# Editing an antibody against an ATPase N-terminal domain

The site in question mixes acidic side chains, mostly on loops, with aliphatic ones on neighbouring strands. Covering such a surface is a chemical compromise: nonpolar groups gain from being shielded from water, while carboxylates pay for every water molecule they lose unless something takes its place. The target is an ATPase F1/V1/A1 complex alpha/beta subunit N-terminal domain-containing protein from an Armatimonadota bacterium, possibly just one domain of it, and the binder is an antibody Fv. All structures and effects on binding here are computed, and none has been tested by experiment.

Target sequence: MVVGKIWRISGPLVIAENMKGAQVYEVVEVGDEALIGEIIGLEGDRAIIQVYEDTGGLTVGEKVVGTGKPLLPY

Starting design: VH: EVQLVQSGPEVKKPGASIKVSCRASGYNFSGRVLTWVRQAPGQGLEWMGWILPNIGLINSAQKFQGRVTMTTDTSTSTAYMEVRSLRSDDTAVYYCARFVYKRNSNDAKSYWGQGTLVTVSS VL: DIVMTQSPLSLPVTLGQPASISCRSSRGLVRIDGDTKLNWFQQRPGQSPRRLIHNLSYRDSGVPDRFSGSGSRTDFTLKISRVEAEDVGVYYCMQSLNLLYTFGQGTKVEIK

Folding the sequences together gives this model.
């Protein structure tokens, strides 16, 4: 599991840095609101995240916490 | 103002199913997790699960997997929770809730529906 | 599942005196980022629940400062510094680690 931080916000997409060890399709908690997102790409120590909740309250520098698990529909 | 308004009380027989509705207003329903909690008479709170409406992502307590279906209709901002094969121990007040979480902040709150009493009796 | 165990289950209190409720988890609730995923809820008689405390010690909006949360990896405490009549009800701890939630059994607080 990894802890990174928001580097850039572009609508529902968030780029996080310090994400070394994260995996594509990993579910992440994004920001101080712990919004649910999914890693859709990795570039170096950065992760490209699709955030599935409203990103309007996010700011750069907030934490991103990996769950180590993929999306789990029921 | 965030509001969660639930369907009215129901009486059901064992083996039937129940679908409880929760109509949300005052926030972006499709973009936020909604949680279901139940409470049997005189008993404590029991988490059932949550749903993220825009993608249908569900997480639920193991005991409810296989009997409980959570769905949403984003066009009406309404969540539904269905329990199949009802037993008498499913008698409870069922709540929908929204838990606003904010790390390192006192600017967080929970919002709850008024509850829906479901009575299962033969 | 993470089991949450509260004590006492019934807590008679005296108005104006402190009260303390304990909650223990079957495993540690500290996440890799240092956050402790422990919450406290209050349910007054005949009402829907409300959250009092999130993330171990952070009061929700509108919650009086007489309520405080503390604890360690597995042992948690909700304190009421001076009990008021409106504090009657049932209090629940809840863990929220790994996007799964579990409530404790509840502690009924009532005036002696």
């Amino acid at each position: 599991m990894v802890v990174g931080k928001i580097w850039r916000i572009s609508g529902p997409l968030v780029i996080a840095e310090n994400m070394k060890g994260a995996q594509v399709y990993e579910v992440v908690e994004v920001g101080d609101e712990a919004l649910i997102g999914e890693i859709i790409g990795l570039e170096g120590d950065r992760a490209i995240i699709q955030v599935y909740e409203d990103t309007g309250g996010l700011t750069v520098g907030e934490k991103v916490v990996g769950t180590g698990k993929p999306l789990l529909p029921y | 103002e965030v509001q969660l308004v639930q369907s009215g009380p129901e009486v059901k027989k064992p083996g039937a199913s129940i679908k409880v509705s929760c109509r949300a207003s005052g926030y972006n329903f499709s973009g936020r997790v909604l949680t279901w909690v139940r409470q049997a008479p005189g008993q404590g709170l029991e988490w059932m699960g949550w749903i993220l409406p825009n993608i249908g992502l569900i997480n639920s307590a193991q005991k409810f997997q296989g009997r409980v279906t959570m769905t949403t209709d984003t066009s009406t901002s309404t969540a539904y929770m269905e329990v199949r094969s009802l037993r008498s121990d499913d008698t409870a007040v069922y709540y929908c809730a929204r838990f606003v979480y904010k790390r390192n902040s006192n600017d967080a709150k929970s919002y709850w529906g008024q509850g829906t009493l479901v009575t299962v009796s033969s | 599942d993470i089991v949450m165990t509260q004590s006492p289950l019934s807590l008679p209190v005296t108005l104006g005196q402190p009260a303390s409720i304990s909650c223990r988890s079957s495993r540690g609730l500290v996440r890799i980022d240092g956050d402790t995923k422990l919450n406290w809820f209050q349910q007054r008689p005949g009402q829907s629940p409300r959250r009092l405390i999130h993330n171990l010690s952070y009061r929700d909006s509108g919650v009086p400062d007489r309520f405080s949360g503390s604890g360690s990896r597995t042992d948690f405490t909700l304190k009421i510094s001076r009990v008021e009549a409106e504090d009657v009800g049932v209090y629940y701890c809840m863990q929220s680690l790994n996007l799964l939630y579990t409530f404790g059994q509840g502690t009924k607080v009532e005036i002696k």

Numbering runs sequentially along each chain and follows no antibody scheme. Binder residues are labelled heavy or light. At the outset, heavy CDR-H1 and CDR-H3 meet the target's acidic loops, heavy CDR-H2 lies against target I36, Y52 and L71, and light CDR-L1 reaches target E29 and a patch of valines. Each round edits the best design so far.

## Round 1: heavy Y101R

Modelled against the target, heavy Y101R comes out level with the starting design, which stays in place. The CDR-H3 tyrosine lies across target D32, E33 and A34, whereas the arginine touches only E33. A positive charge looks natural beside this acidic loop, but it forms no salt bridge here, and proximity alone seems to buy nothing.

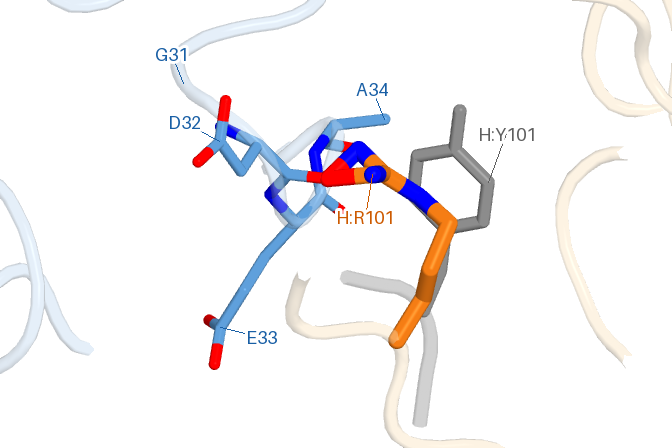
Heavy Y101R beside target G31, D32, E33 and A34, with the old side chain gray, the new one orange and target residues blue. The close-ups each come from a single predicted structure, whose polar contacts are dashed; the discussion ignores those that don't recur across predictions.

## Round 2: heavy R103E + light R31Q

The predicted grip of the heavy R103E + light R31Q variant loosens sharply, and both edits are dropped. Heavy R103, in CDR-H3, rests on target D32 and shares a backbone hydrogen bond with it, though it also sits near the like charge of target K63. Light R31, in CDR-L1, forms a salt bridge with target E29. The variant has no reliable placement on the target, so its contacts cannot be read. Putting a carboxylate beside D32 while removing a partner for E29 is a plausible cause.

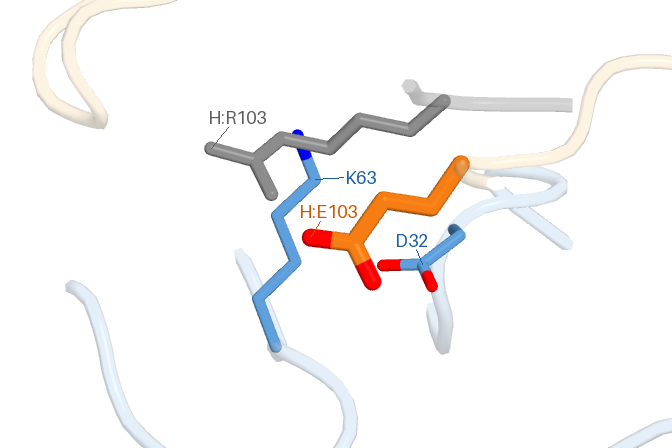
Heavy R103E with target D32 and K63.

## Round 3: light L99F

Predicted binding with light L99F improves, and the edit is carried forward. The CDR-L3 leucine only grazes target V27 and E29, while the phenylalanine settles against both and reaches target I36. A broad ring probably covers this partly aliphatic surface more completely. Heavy R103 and light K37 also gain salt bridges to target E29, so some of the benefit may be indirect.

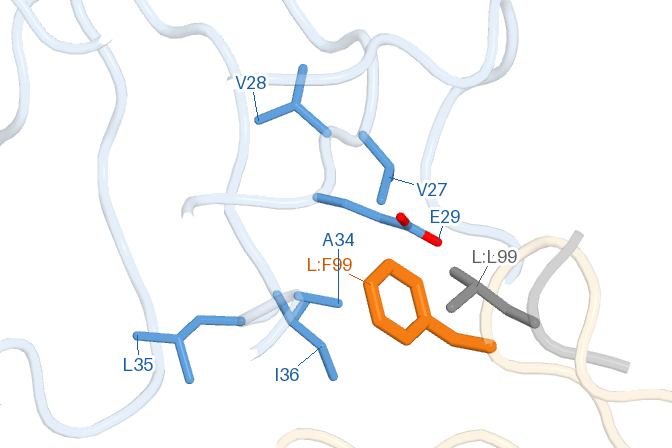
Light L99F with target V27, V28, E29, A34, L35 and I36.

## Round 4: heavy L52F + heavy L57S

The calculation places heavy L52F + heavy L57S below the best design so far, and neither is kept. Both positions are in CDR-H2. Heavy L52 sits against target Y52 and E53, and the phenylalanine trades E53 for target I36. Heavy L57 touches target L71, which the short, polar serine no longer does. Either the reshuffled packing or the lost nonpolar contact could be responsible.

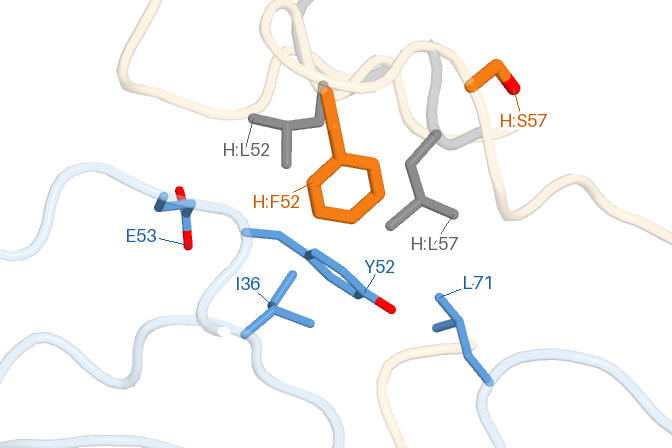
Heavy L52F + heavy L57S with target I36, Y52, E53 and L71.

## Round 5: light R31Y

With light R31Y the modelled grip loosens, so the arginine stays. The tyrosine lies against target E29 and V65, but gives up the salt bridge to E29 and a hydrogen bond to the backbone of target G66. One substitution cannot separate the cost of losing those interactions from the cost of accommodating a bulky ring.

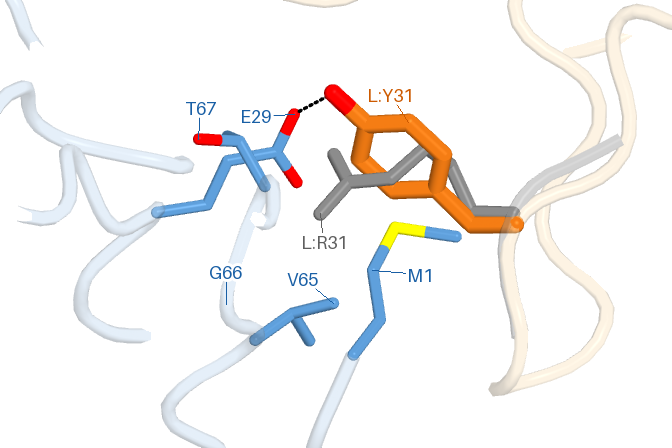
Light R31Y with target M1, E29, V65, G66 and T67.

## Round 6: heavy N28V + heavy R103Y

Binding with heavy N28V + heavy R103Y is predicted to worsen, and the pair is discarded. Valine cannot reproduce the hydrogen bond from heavy N28, in CDR-H1, to target D54. Tyrosine at heavy 103 preserves the packing and backbone pairing with target D32, but loses the salt bridge to target E29 and a hydrogen bond to the backbone of target G31. Each edit takes a polar partner from an acidic residue, and their shares of the loss are unresolved.

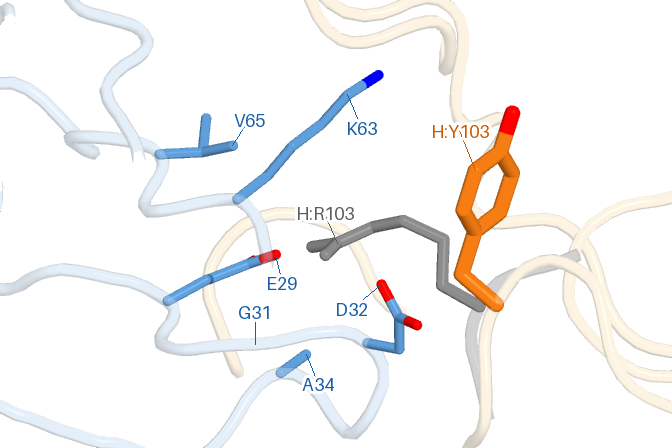
Heavy R103Y with target E29, G31, D32, A34, K63 and V65.

## Round 7: heavy N54F + light R31P

Heavy N54F + light R31P is computed to fall below the best design so far, which is unchanged. Heavy N54, in CDR-H2, hydrogen-bonds to the backbone of target Y52, and light R31 engages target E29, V65 and G66. Neither replacement makes a lasting contact, and light D33 slips off target V65. Proline may also constrain CDR-L1 awkwardly, although the pairing leaves that open.

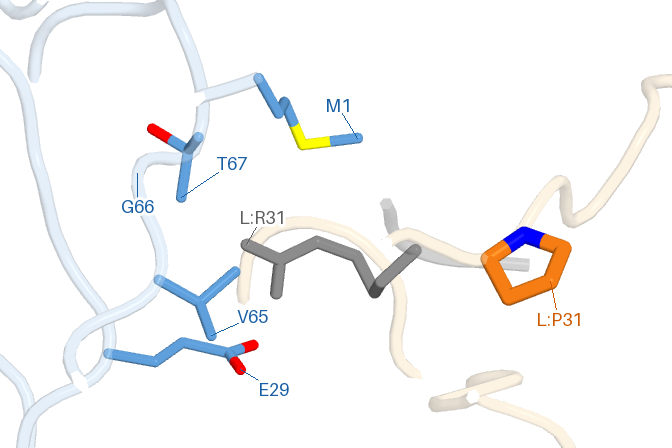
Light R31P with target M1, E29, V65, G66 and T67.

## Round 8: heavy R32N + heavy N59F

The expected grip of heavy R32N + heavy N59F is far looser, and both are set aside. Heavy R32, in CDR-H1, forms a salt bridge with target E33, while heavy N59, in CDR-H2, merely brushes target L72. The variant yields no trustworthy complex. Leaving E33 without its countercharge is a reasonable suspect, but so is fitting a ring where a small amide sat.

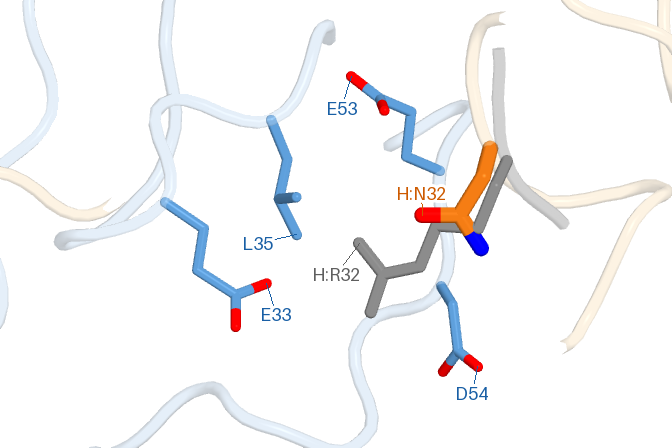
Heavy R32N with target E33, L35, E53 and D54.

## Round 9: light D33T

Modelled binding with light D33T worsens, so the aspartate is retained. In CDR-L1 it rests on target V3 and V65 and forms a salt bridge with target K63. Threonine keeps both valine contacts but cannot supply the charge, and light R31 also loses touch with V65. This corner of the site appears to suit an acid.

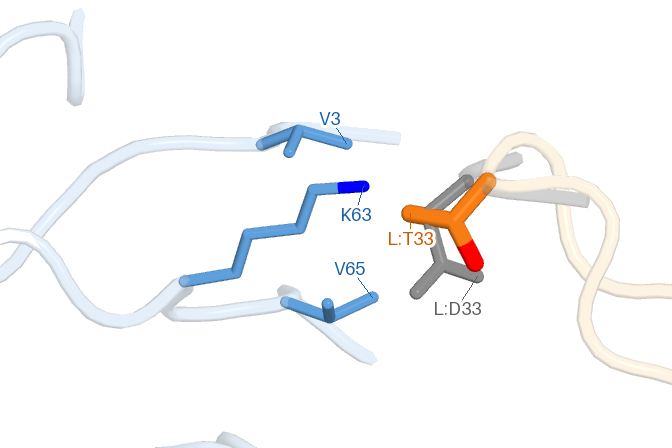
Light D33T with target V3, K63 and V65.

## Round 10: heavy Y101R

Retested alongside light F99, heavy Y101R is predicted to rank above the best design so far, and it is carried forward. Where the tyrosine simply rests on target E33 and A34, the arginine now hydrogen-bonds to the backbone of A34 and forms a salt bridge with target E53. Heavy K102 gains a salt bridge to E33, and heavy R103 a hydrogen bond to the backbone of target E29.

The only difference in sequence from round 1 is light L99F. That ring presumably adjusts how the antibody sits, letting the arginine find partners it missed before.

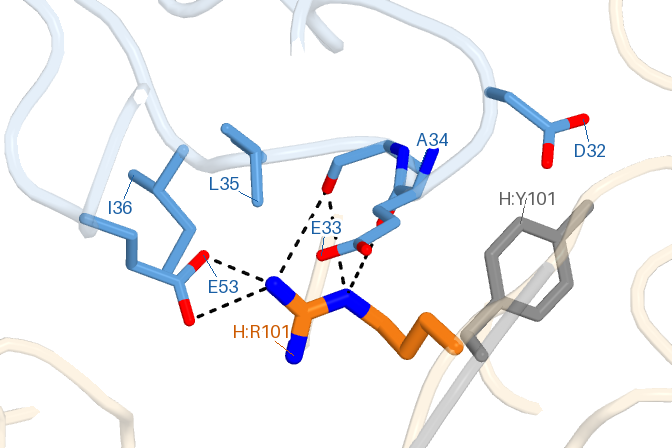
Heavy Y101R with target D32, E33, A34, L35, I36 and E53.

## Round 11: heavy R101K + light F99G

The computed grip with heavy R101K + light F99G loosens greatly, and neither edit survives. Lysine maintains the arginine's bonds to target A34 and E53 and also touches target E33. Glycine, having no side chain, gives up the ring's contacts with target V27, E29 and I36. The contacts point toward the missing ring, though the edits are not tested apart.

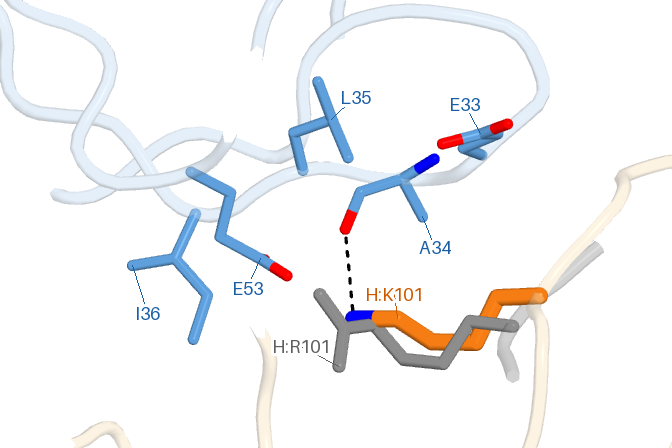
Heavy R101K with target E33, A34, L35, I36 and E53.

## Round 12: light I32V

Predicted binding with light I32V holds, and the isoleucine stays. It touches target M1 from CDR-L1, while the valine touches both M1 and target V3. Either branched aliphatic side chain seems adequate against the target's N-terminus.

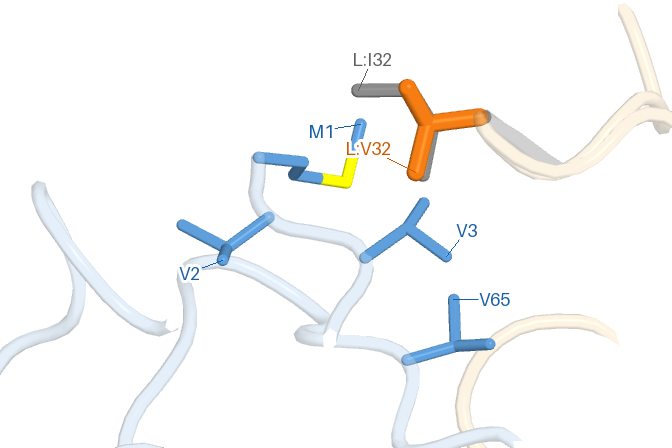
Light I32V with target M1, V2, V3 and V65.

## Round 13: heavy R103K

The model puts heavy R103K below the best design so far, so the edit is dropped. The arginine forms a salt bridge with target E29, hydrogen-bonds to the backbones of target E29, G31 and D32, and lies against D32, A34 and V65. Lysine keeps only a glancing contact with D32. Since the charge is unchanged, the likely difference is the flat guanidinium group, which can donate hydrogen bonds in several directions at once.

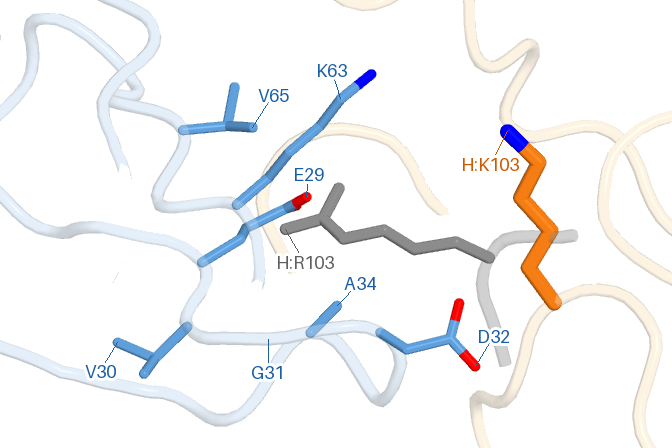
Heavy R103K with target E29, V30, G31, D32, A34, K63 and V65.

## Round 14: heavy L52F

With heavy L52F alone, the predicted grip loosens, and the leucine remains. The ring keeps target Y52 and E53 and adds target I36, but heavy W50 loses its own contact with I36, and CDR-L1 gives up some packing on target V3 and V65. The larger side chain seems to displace its neighbours, so touching more of the target need not mean fitting it better.

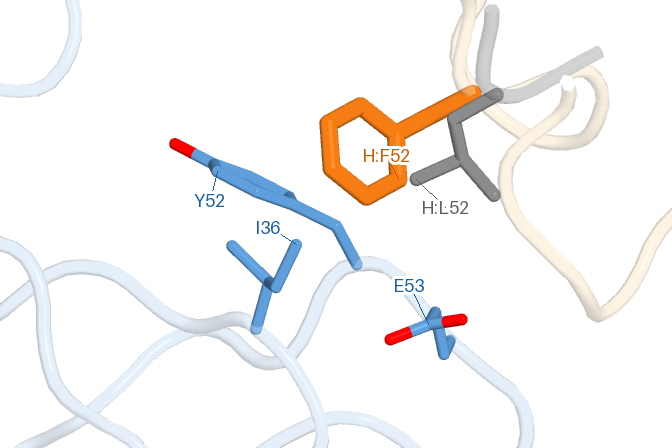
Heavy L52F with target I36, Y52 and E53.

## Round 15: light N98S

Binding with light N98S is expected to worsen markedly, and the asparagine is kept. It only skims target T67 and K69 from CDR-L3, and the serine makes no persistent contact. Heavy V33 also comes away from target E53. These small changes do not explain so large an effect. The asparagine might shape the loop that presents light F99, but that is conjecture.

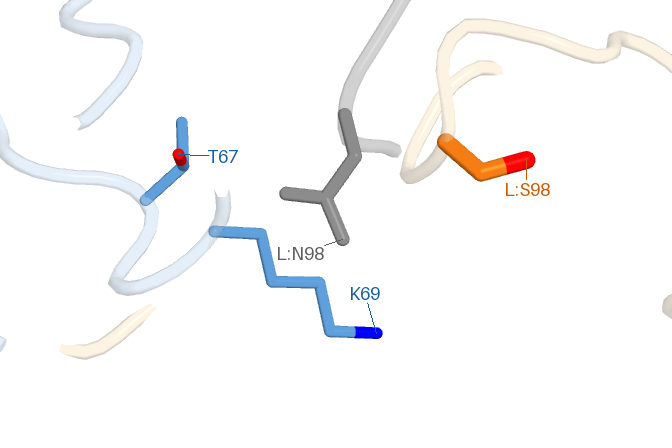
Light N98S with target T67 and K69.

## Round 16: heavy R32E + heavy R101P

Heavy R32E + heavy R101P is computed to land far below the best design so far, and both are discarded. The first edit reverses the charge facing target E33. The second removes the side chain that bonds to target A34 and E53 and restricts the CDR-H3 backbone. No dependable binding geometry emerges, and either change could account for that.

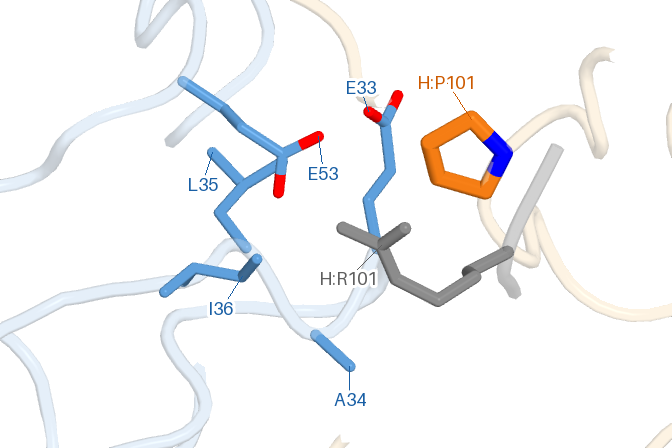
Heavy R101P, laid onto the earlier design's pose, with target E33, A34, L35, I36 and E53.

## Round 17: light F99N

The modelled grip of light F99N loosens severely, so the phenylalanine stays. The small, polar amide keeps none of the ring's packing on target V27, E29 and I36, and contacts from heavy V33 and light R31 lapse too. Together with the leucine and glycine variants, this suggests that the position needs a large nonpolar face.

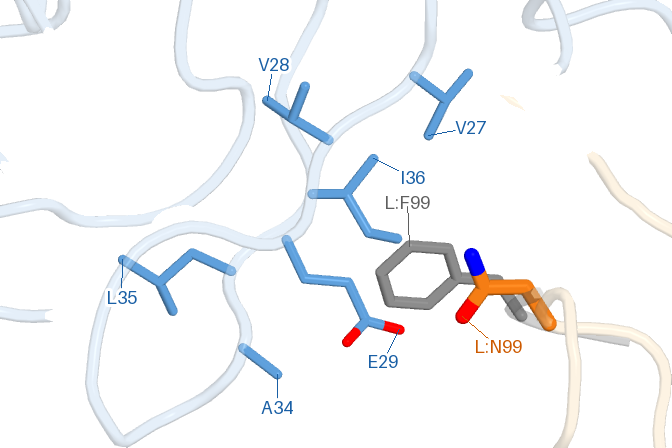
Light F99N with target V27, V28, E29, A34, L35 and I36.

## Round 18: heavy I55F + light R31D

Predicted binding with heavy I55F + light R31D improves, and both are carried forward. In CDR-H2, the phenylalanine keeps the isoleucine's contact with target Y52 and extends to target Q50, while heavy V33 and heavy L52 close onto target I36. The aspartate gives up packing on target V65 and T67 and replaces the salt bridge to target E29 with a nearby like charge. Heavy N54 and heavy R103 also lose hydrogen bonds to the target backbone.

Better packing may outweigh these losses, especially as heavy R103 and light K37 still pair with E29. The contacts suggest no benefit from the aspartate, but neither edit can be credited separately.

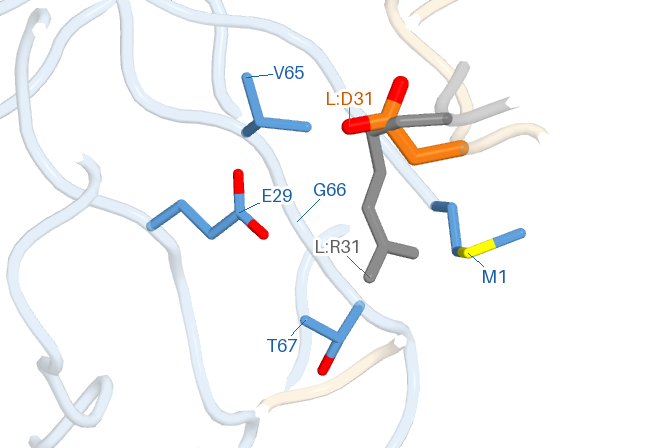
Light R31D with target M1, E29, V65, G66 and T67.

## The resulting design

The best design overall carries heavy I55F + heavy Y101R + light R31D + light L99F. It is predicted to bind far better than the starting design, with a confidently modelled interface.

Final design: VH: EVQLVQSGPEVKKPGASIKVSCRASGYNFSGRVLTWVRQAPGQGLEWMGWILPNFGLINSAQKFQGRVTMTTDTSTSTAYMEVRSLRSDDTAVYYCARFVRKRNSNDAKSYWGQGTLVTVSS VL: DIVMTQSPLSLPVTLGQPASISCRSSRGLVDIDGDTKLNWFQQRPGQSPRRLIHNLSYRDSGVPDRFSGSGSRTDFTLKISRVEAEDVGVYYCMQSLNFLYTFGQGTKVEIK

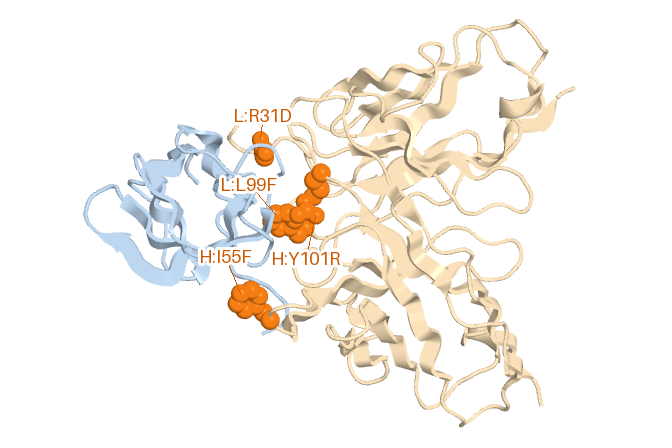
The whole final complex, with the target pale blue, the binder pale orange and side chains that differ from the start as orange spheres.

## What this target wants from a binder

The predictions favor positive side chains placed to reach specific carboxylates. Heavy R103 and light K37 pair with target E29, heavy R32 and heavy K102 with target E33, and heavy R101 with target E53. Arginine is preferred over lysine at heavy 103, while its advantage at heavy 101 appears only once light F99 is present. Target K63 calls for the opposite charge, supplied by light D33.

Between these charges, the models favor well-fitted nonpolar packing: an aromatic ring at light 99 against target V27, E29 and I36, leucine at heavy 52, and isoleucine or valine at light 32. Phenylalanine at heavy 55 covers target Q50 and Y52, although it is only tested together with light R31D. That pair also shows that light 31 need not keep its salt bridge, even though tyrosine there fares worse than arginine.

The predictions argue against small or polar residues at light 99, a ring at heavy 52, threonine in place of the acid at light 33, and serine in place of light N98, however slight its contacts look. Removing or reversing the charge at heavy 32 or heavy 103 also looks risky, though that evidence comes only from paired edits.